# Fitting a helical minibinder to RemQ

A phenylalanine stood out on one mostly helical face of RemQ, a protein from Streptomyces, its ring keeping company with aliphatic, polar and charged side chains. That face was the site for an 87-residue, three-helix minibinder. All structures here were computed, and every statement about binding is a prediction from a modeled interface, with nothing measured.

Target sequence: MSSGSRGRRRGTGDTRAQILDAARSAFAAHGYQATTLRAVAYAAGVDASLIHHFFGPKEALFRAATGREPHLAGLTSGALASGDGERVLRACLDQWESPEQRAPVLAVVRSTLAHAPAAARLRDFVSVELQSALAGQLGGADAEVRAALVGSQLIGLMVARHVVPVEPLASADRDTVVGLLAPALGRCLGETPEG

Starting binder: MSRAELLFLILNQYMMIMGDIEIYREERAAAADEDEEELEELERDARRRLRADARRYRRLVRYGYRNGLISRERARRLLRNLRELVQ

Co-folded model of the target and the binder:
């Protein structure tokens, strides 16, 4: 005689926790940009208005679910990454997720090909700030060249995947691209190859 | 987060700001025959994009400094680089 009780229910803490669990799963599976509050609500079995009630906008839900800022999402996505090569690559892929974030980088690529002052400005920034900082940390032979190679590979990937595009690279999932390219970036960043 | 990860993200954000400026130049050139209202809208949109990207750049630099990933001197240079770029 367990009779089904129609009494209540879930407390506010239960429902909040269910939303957080759904949000964590959705953000992990699809990233910040592709995840919507409606999709989280559907997965949690709640009305989207309840998510707004408990958390407010998508940014606040992301902070509550992951402990990270969404504008830094690429910076902290490396919690599951195995090394700096993978962390750098995933962070850049996250930033290129939308055309709005890709378009300015592409404009720089175009202008450095056509406009000497733009090329000089980028070259100065890369050499003074990026290469010298990384080379001091990286150590070893050719540290400045290795740092520069990482940058060139990232731009090349963006162009081949999102601009040309080059199939099947353009349609390959992120984990496939990361698995193939991250070891090479890791070697440039000082990681020891496994074999 | 590693220093390498941060520095590449700061580089990417610097390129985005350079690109905001270049996109405005391209839009302005393409709109050479448009009326004054259209040109004002282009400028407002460009300023909005630039401000948002500059805020992100400063947040990355401050994050790096507060977390010991970059020195005070490098943070100062990175912020000066931003000012020089947007002047």

The phenylalanine was the target's F125, and the starting binder met it with L11, Y14, Y57, L78 and N81. The binder's first helix made most of the hydrophobic contacts, while its third offered arginines to the target's E129. A script chose the substitutions, and each design was built on the best design so far and compared with it.

## 1. M18F/Q87G

M18F/Q87G ranked far worse than the starting binder. M18, on the first helix, had rested against the target's V108 and L122, while the binder's terminal Q87 had no lasting contact. A rigid phenyl ring may have fitted poorly where methionine could bend, but the variant could not be placed reliably and neither substitution was tested alone.

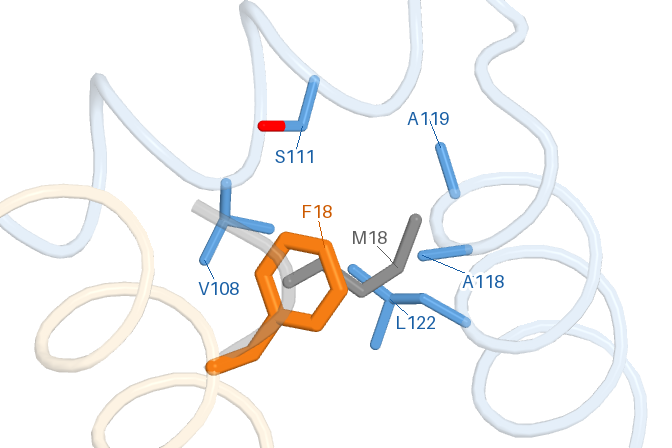
M18F near the target's V108, A118 and L122, with the old side chain gray, the new one orange and target residues blue. Throughout, dashed lines are the polar contacts of just the one model drawn; the text follows the consensus of the predictions, so the two can differ.

## 2. Y14W/R74K

Y14W/R74K was also predicted to be strongly deleterious. The binder's Y14 had leaned on the target's F125. Its R74, on the third helix, had formed a salt bridge with the target's E129 and hydrogen bonds to the backbone of V128 and E129. Lysine keeps the charge but lacks arginine's broad fan of donors, and tryptophan needs more room than tyrosine. With no dependable model of the complex, either explanation remained possible.

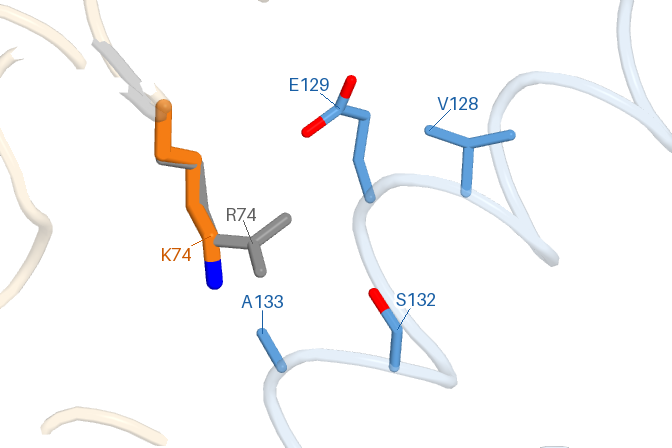
R74K laid onto the earlier pose, with the target's V128, E129 and A133.

## 3. M18W

M18W ranked better and became the best design so far. The tryptophan kept methionine's contacts with the target's V108 and L122 and also reached T112, A118 and R121. The binder shifted, and near its N-terminus S2 lost a hydrogen bond to the target's D84. As the only substitution, W18 could take the credit, probably because its broad indole covered this patch more fully. Aromatic character was no guarantee, given the earlier design containing F18.

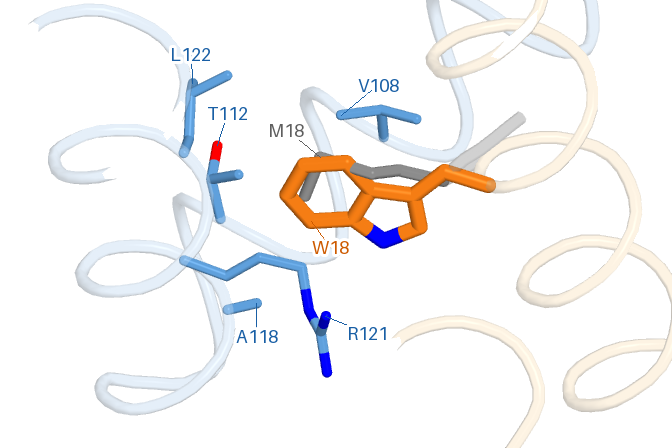
M18W with the target's V108, T112, A118, R121 and L122.

## 4. M16I/N81H

Predicted binding was stronger with M16I/N81H, and both were carried forward alongside W18. On the first helix, isoleucine lay against the target's P104 as methionine had. On the third, N81 had by now only grazed the target's F125 and E129, whereas histidine settled against both and hydrogen-bonded to E129. A ring with a polar edge plausibly suits that aromatic and acidic pair, although the binder also moved and the gain could not be divided between the substitutions.

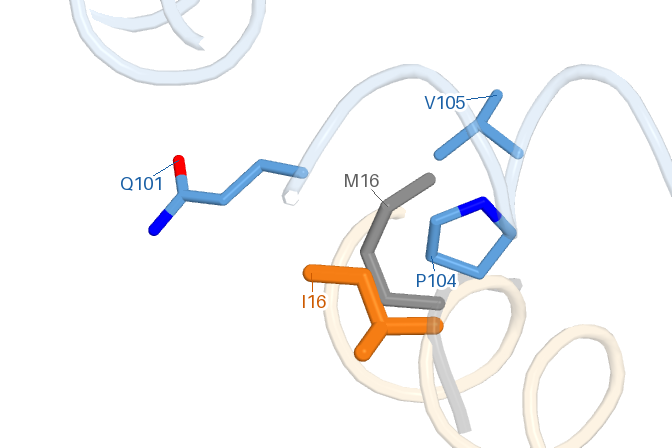
M16I with the target's Q101, P104 and V105, the old binder laid onto the new pose.

## 5. R56K

R56K was predicted to be neutral and was not kept. Neither arginine nor lysine at this second-helix position held a persistent contact with the target, so exchanging one long, positive side chain for another apparently mattered little.

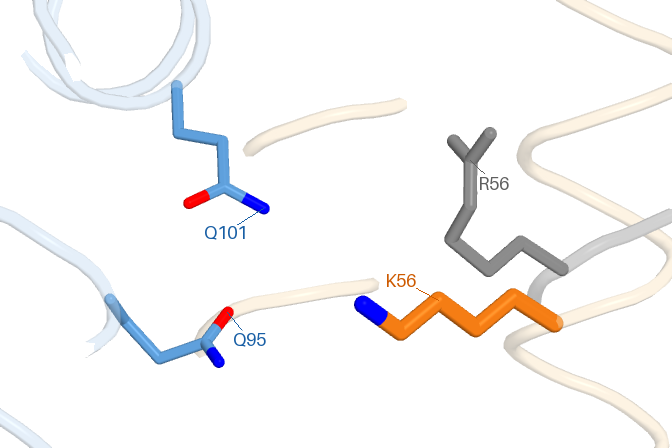
R56K with the target's Q95 and Q101.

## 6. W18E/Y57T

W18E/Y57T was expected to hurt badly. Glutamate formed a salt bridge with the target's R121 but gave up tryptophan's packing against V108, A118 and L122. On the binder's second helix, threonine lost the light touch Y57 had made with the target's F125. The likeliest reading was that an ion pair could not repay the loss of so much nonpolar contact.

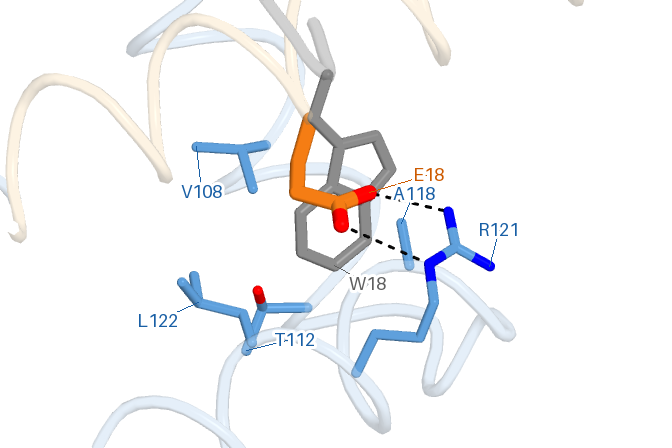
W18E with the target's V108, A118, R121 and L122.

## 7. I10A/I23A/R77F

I10A/I23A/R77F ranked far below the best design so far. The alanines shortened the first helix's reach: A10 no longer brushed the target's F125, and A23 kept only a faint contact with A107 where isoleucine had covered A103, P104 and A107. The binder's F77 lay against the target's F125 and E129 but could not replace arginine's salt bridge to E129. The binder moved, and lost packing and lost charge pairing may both have contributed.

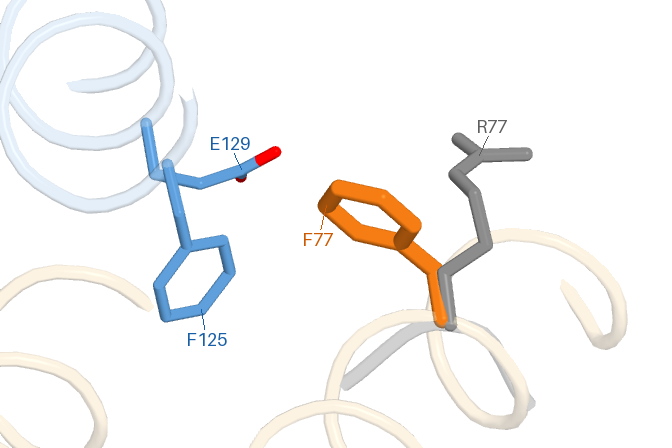
R77F with the target's F125 and E129, the old binder laid onto the new pose.

## 8. W18R/H81D

With W18R/H81D, predicted binding was much weaker, and no trustworthy placement emerged. The pair removed the indole from the patch around the target's L122 and the histidine from beside E129. In the earlier arrangement, the binder's R18 would have approached the target's R121, and its D81 the target's E129. Like-charge repulsion was therefore a plausible problem at both positions.

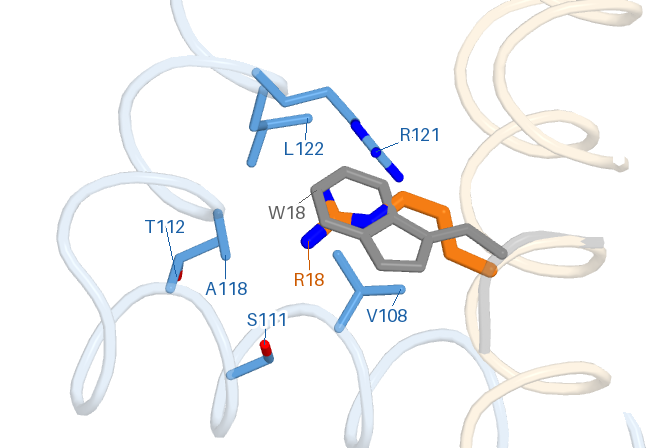
W18R laid onto the earlier pose, with the target's V108, R121 and L122.

## 9. M1Y/M15L/W18L

M1Y/M15L/W18L ranked much worse. Tyrosine gave the binder's previously unengaged N-terminal residue a contact with the target's R68 and a hydrogen bond to the E69 backbone. But L15 kept only the target's L122, losing methionine's V105 and V108, and L18 merely skimmed the patch tryptophan had covered. Being hydrophobic was apparently not enough here, since leucine lacked the reach of either residue it replaced.

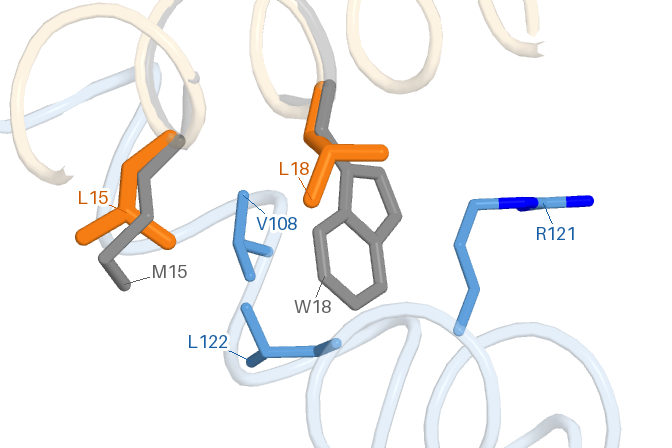
M15L and W18L with the target's V108, R121 and L122, the old binder laid onto the new pose.

## 10. N12M/I17T/D20W

N12M/I17T/D20W was predicted to be beneficial, and all three first-helix substitutions joined the best design so far. N12 had hydrogen-bonded to the target's Q95 and W96, and methionine traded those bonds for packing against C92 and Q95. W20 rested on the target's P104, which aspartate had hardly reached. Position 17 stayed out of contact, while the binder's R59 gained a salt bridge to the target's E69. Added nonpolar contact was a reasonable explanation, as aromatic rings often sit well on proline, but no substitution was isolated.

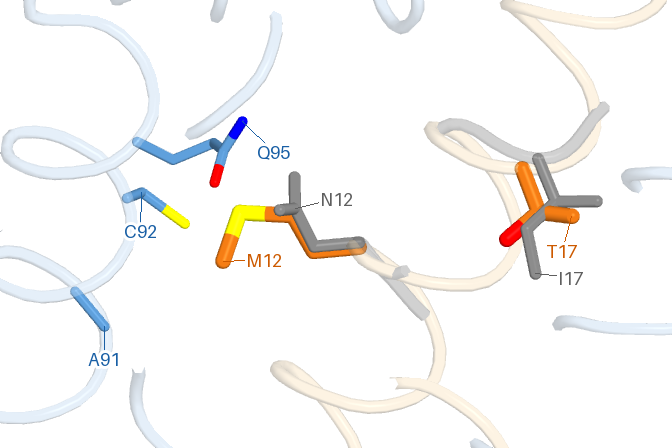
N12M and I17T with the target's A91, C92 and Q95, the old binder laid onto the new pose.

## 11. Y63L/L78F

Y63L/L78F left the ranking about where it was, and neither was retained. On the third helix, phenylalanine met the same target residues as leucine, F125 and E129. On the second, position 63 exchanged a glancing contact with the target's T66 for equally light ones with L72 and L75. The larger ring at 78 seemed to be accommodated without finding new partners.

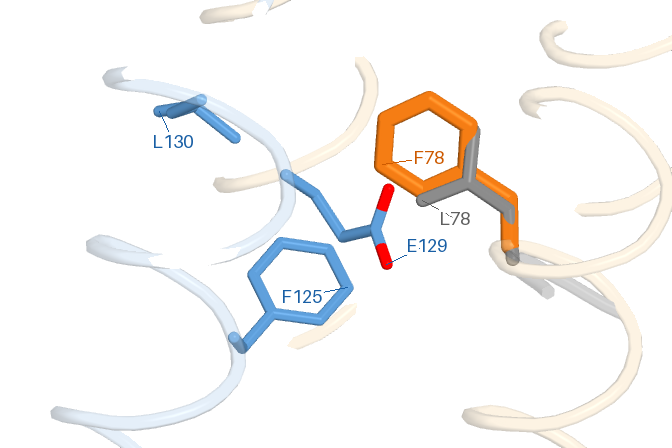
L78F with the target's F125, E129 and L130.

## 12. R3Q/R66I

R3Q/R66I was expected neither to help nor to hurt, and was set aside. At the start of the first helix, R3 had lain against the target's Q137, while glutamine only brushed A133 and Q137. Binder position 66 had no stable contact in either form. The salt bridge from the binder's R59 to the target's E69 also disappeared, suggesting that it and the R3 contact were dispensable.

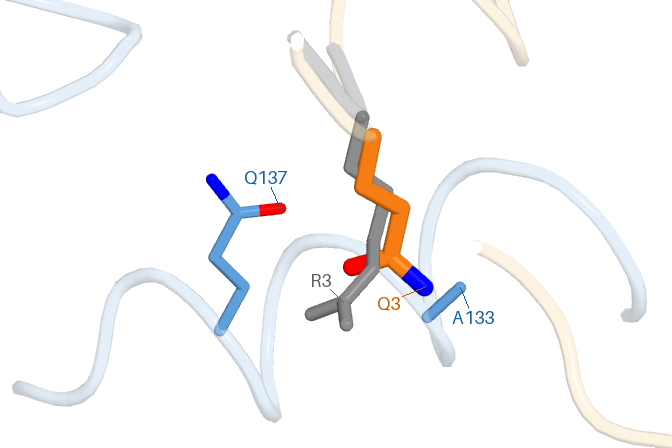
R3Q with the target's A133 and Q137.

## 13. L9D/L60E

L9D/L60E was predicted to be highly deleterious. Both binder leucines had made only marginal contacts, L9 with the target's R68 and A91 and L60 with G67. Aspartate found a hydrogen bond to the target's S77, glutamate found no partner, and the repositioned binder lost its N-terminal contacts with the target's D84. Losing the leucines' light contacts hardly explained so large a drop. The new charges may instead have disturbed packing among the binder's own helices.

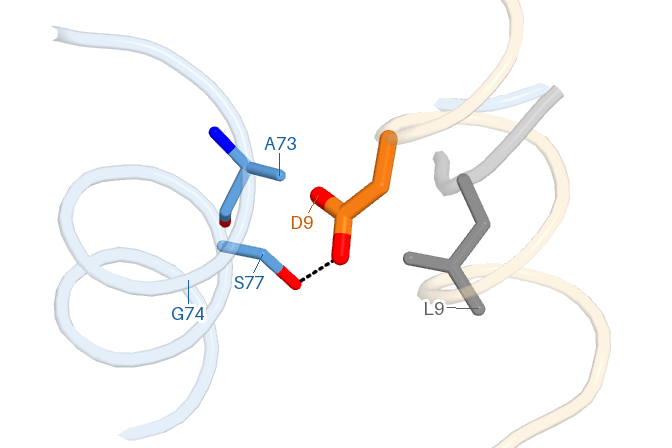
L9D with the target's A73, G74 and S77, the old binder laid onto the new pose.

## 14. R3N/L85I

R3N/L85I ranked far worse, and the complex could not be modeled with confidence. The binder's R3 had contacted the target's Q137, and L85, late in the third helix, had lain against R121. Glutamine had been tolerated at position 3, so losing arginine was an unlikely explanation by itself. Asparagine is less favorable in helices and isoleucine branches closer to the backbone than leucine, but the cause remained unclear.

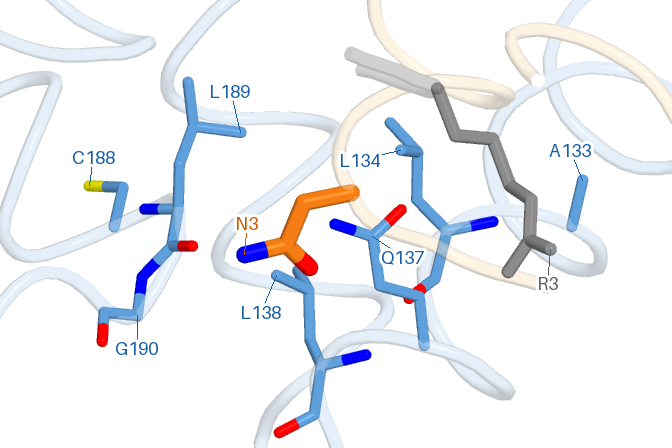
R3N laid onto the earlier pose, with the target's A133, L134, Q137 and L189.

## 15. W18R/R59S/R74E

Predicted binding fell sharply with W18R/R59S/R74E, again without a credible placement. Arginine once more displaced the indole beside the target's R121. Serine removed the binder's R59, which had paired with the target's E69 but also sat near its like-charged R63. The binder's E74 put an acid where arginine had gripped the target's E129 and nearby backbone. The changes at 18 and 74 were the likelier causes, though neither was separated out.

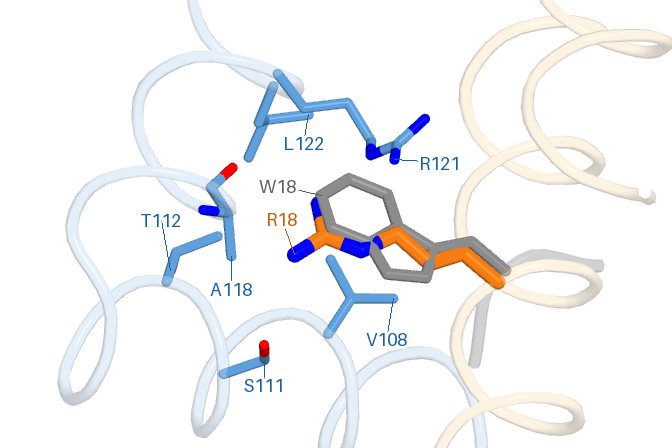
W18R laid onto the earlier pose, with the target's V108, A118, R121 and L122.

## 16. I23D/E38D/R77E

I23D/E38D/R77E was expected to hurt considerably. Aspartate at 23 scarcely reached the target's A107, where isoleucine had covered both A103 and A107. The binder's E77 lost the salt bridge to the target's E129, and position 38, on the second helix, remained out of contact. As in design 7, positions 23 and 77 changed together, so their shares of the loss could not be told apart.

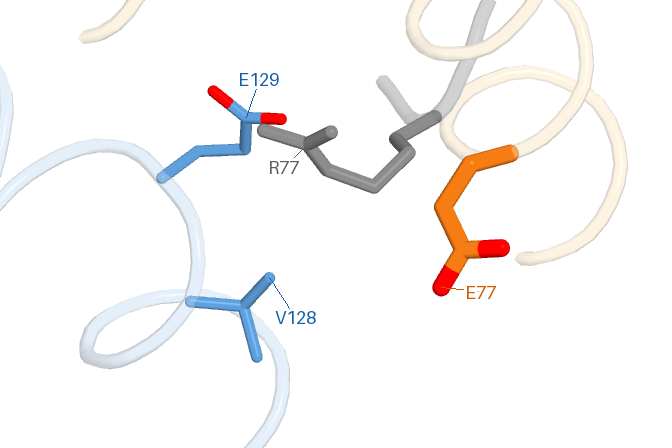
R77E with the target's V128 and E129.

## 17. G19E/E84H

G19E/E84H ranked much worse and yielded no reliable complex. G19, on the first helix, had sat just within reach of the target's P104, A107 and V108. Glutamate may have been too bulky and too polar for that close approach. Histidine at binder position 84 also removed an acid that had lightly touched the target's R121, which could have contributed.

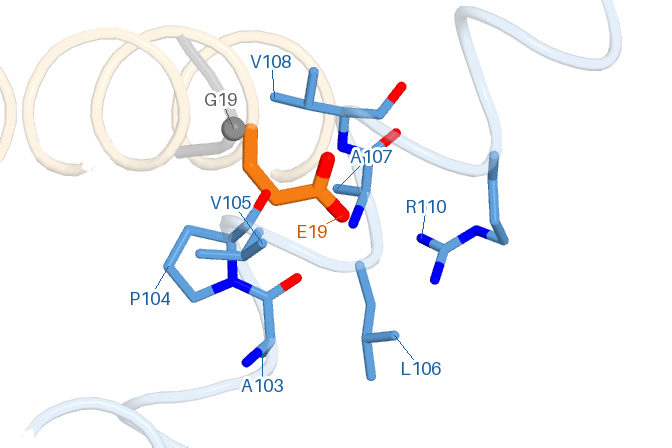
G19E laid onto the earlier pose, with the target's P104, A107 and V108.

## 18. E26K

E26K was predicted to be strongly deleterious. Glutamate on the first helix had formed a salt bridge with the target's R110, and lysine found no lasting partner. The binder shifted, with its distant S2, R3 and A4 losing contacts with the target's D84 and Q137. This single substitution suggested that the charge pair helped position the whole helix, although lost attraction could not be distinguished from added repulsion.

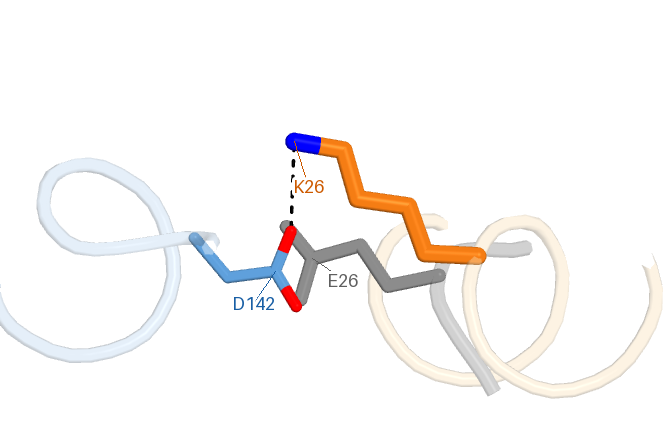
E26K with the target's D142, the old binder laid onto the new pose.

## The resulting binder

Design 10 was the best overall, carrying N12M/M16I/I17T/W18 in place of the original residues along with D20W/N81H, the tryptophan at 18 having come from M18W. It ranked far better than the start, with a confidently predicted interface.

Final binder: MSRAELLFLILMQYMITWGWIEIYREERAAAADEDEEELEELERDARRRLRADARRYRRLVRYGYRNGLISRERARRLLRHLRELVQ

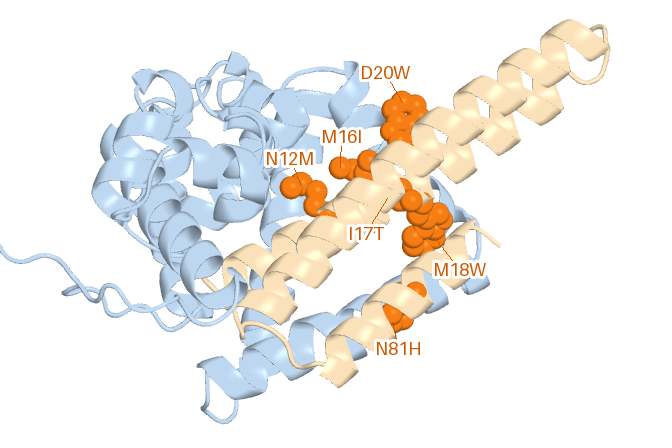
The final complex, with the target pale blue, the binder pale orange and side chains that differ from the start as orange spheres.

## What RemQ wants from a binder

The predictions favored a long hydrophobic face on the first helix. The clearest preference was for tryptophan at 18, against the target's V108, A118, R121 and L122. Beside it, the favored binder kept M15 and the small G19, with M12 against the target's C92 and Q95, I16 and W20 on P104, and I23 on A103 and A107. The binder's F8 lay among the target's V88, L130, L134, V150 and L154 but was never varied.

Around the target's F125, the models favored binder Y14, leucine or phenylalanine at 78, and H81, which also hydrogen-bonded to E129. They favored complementary charges too: binder R74 and R77 for the target's E129, and binder E26 for its R110.

The predictions argued against reversing those charges, putting smaller or charged residues at 18 or 23, crowding position 19, and replacing L9 and L60 with acids. Apart from M18W and E26K, these preferences rested on grouped substitutions and are correspondingly less certain.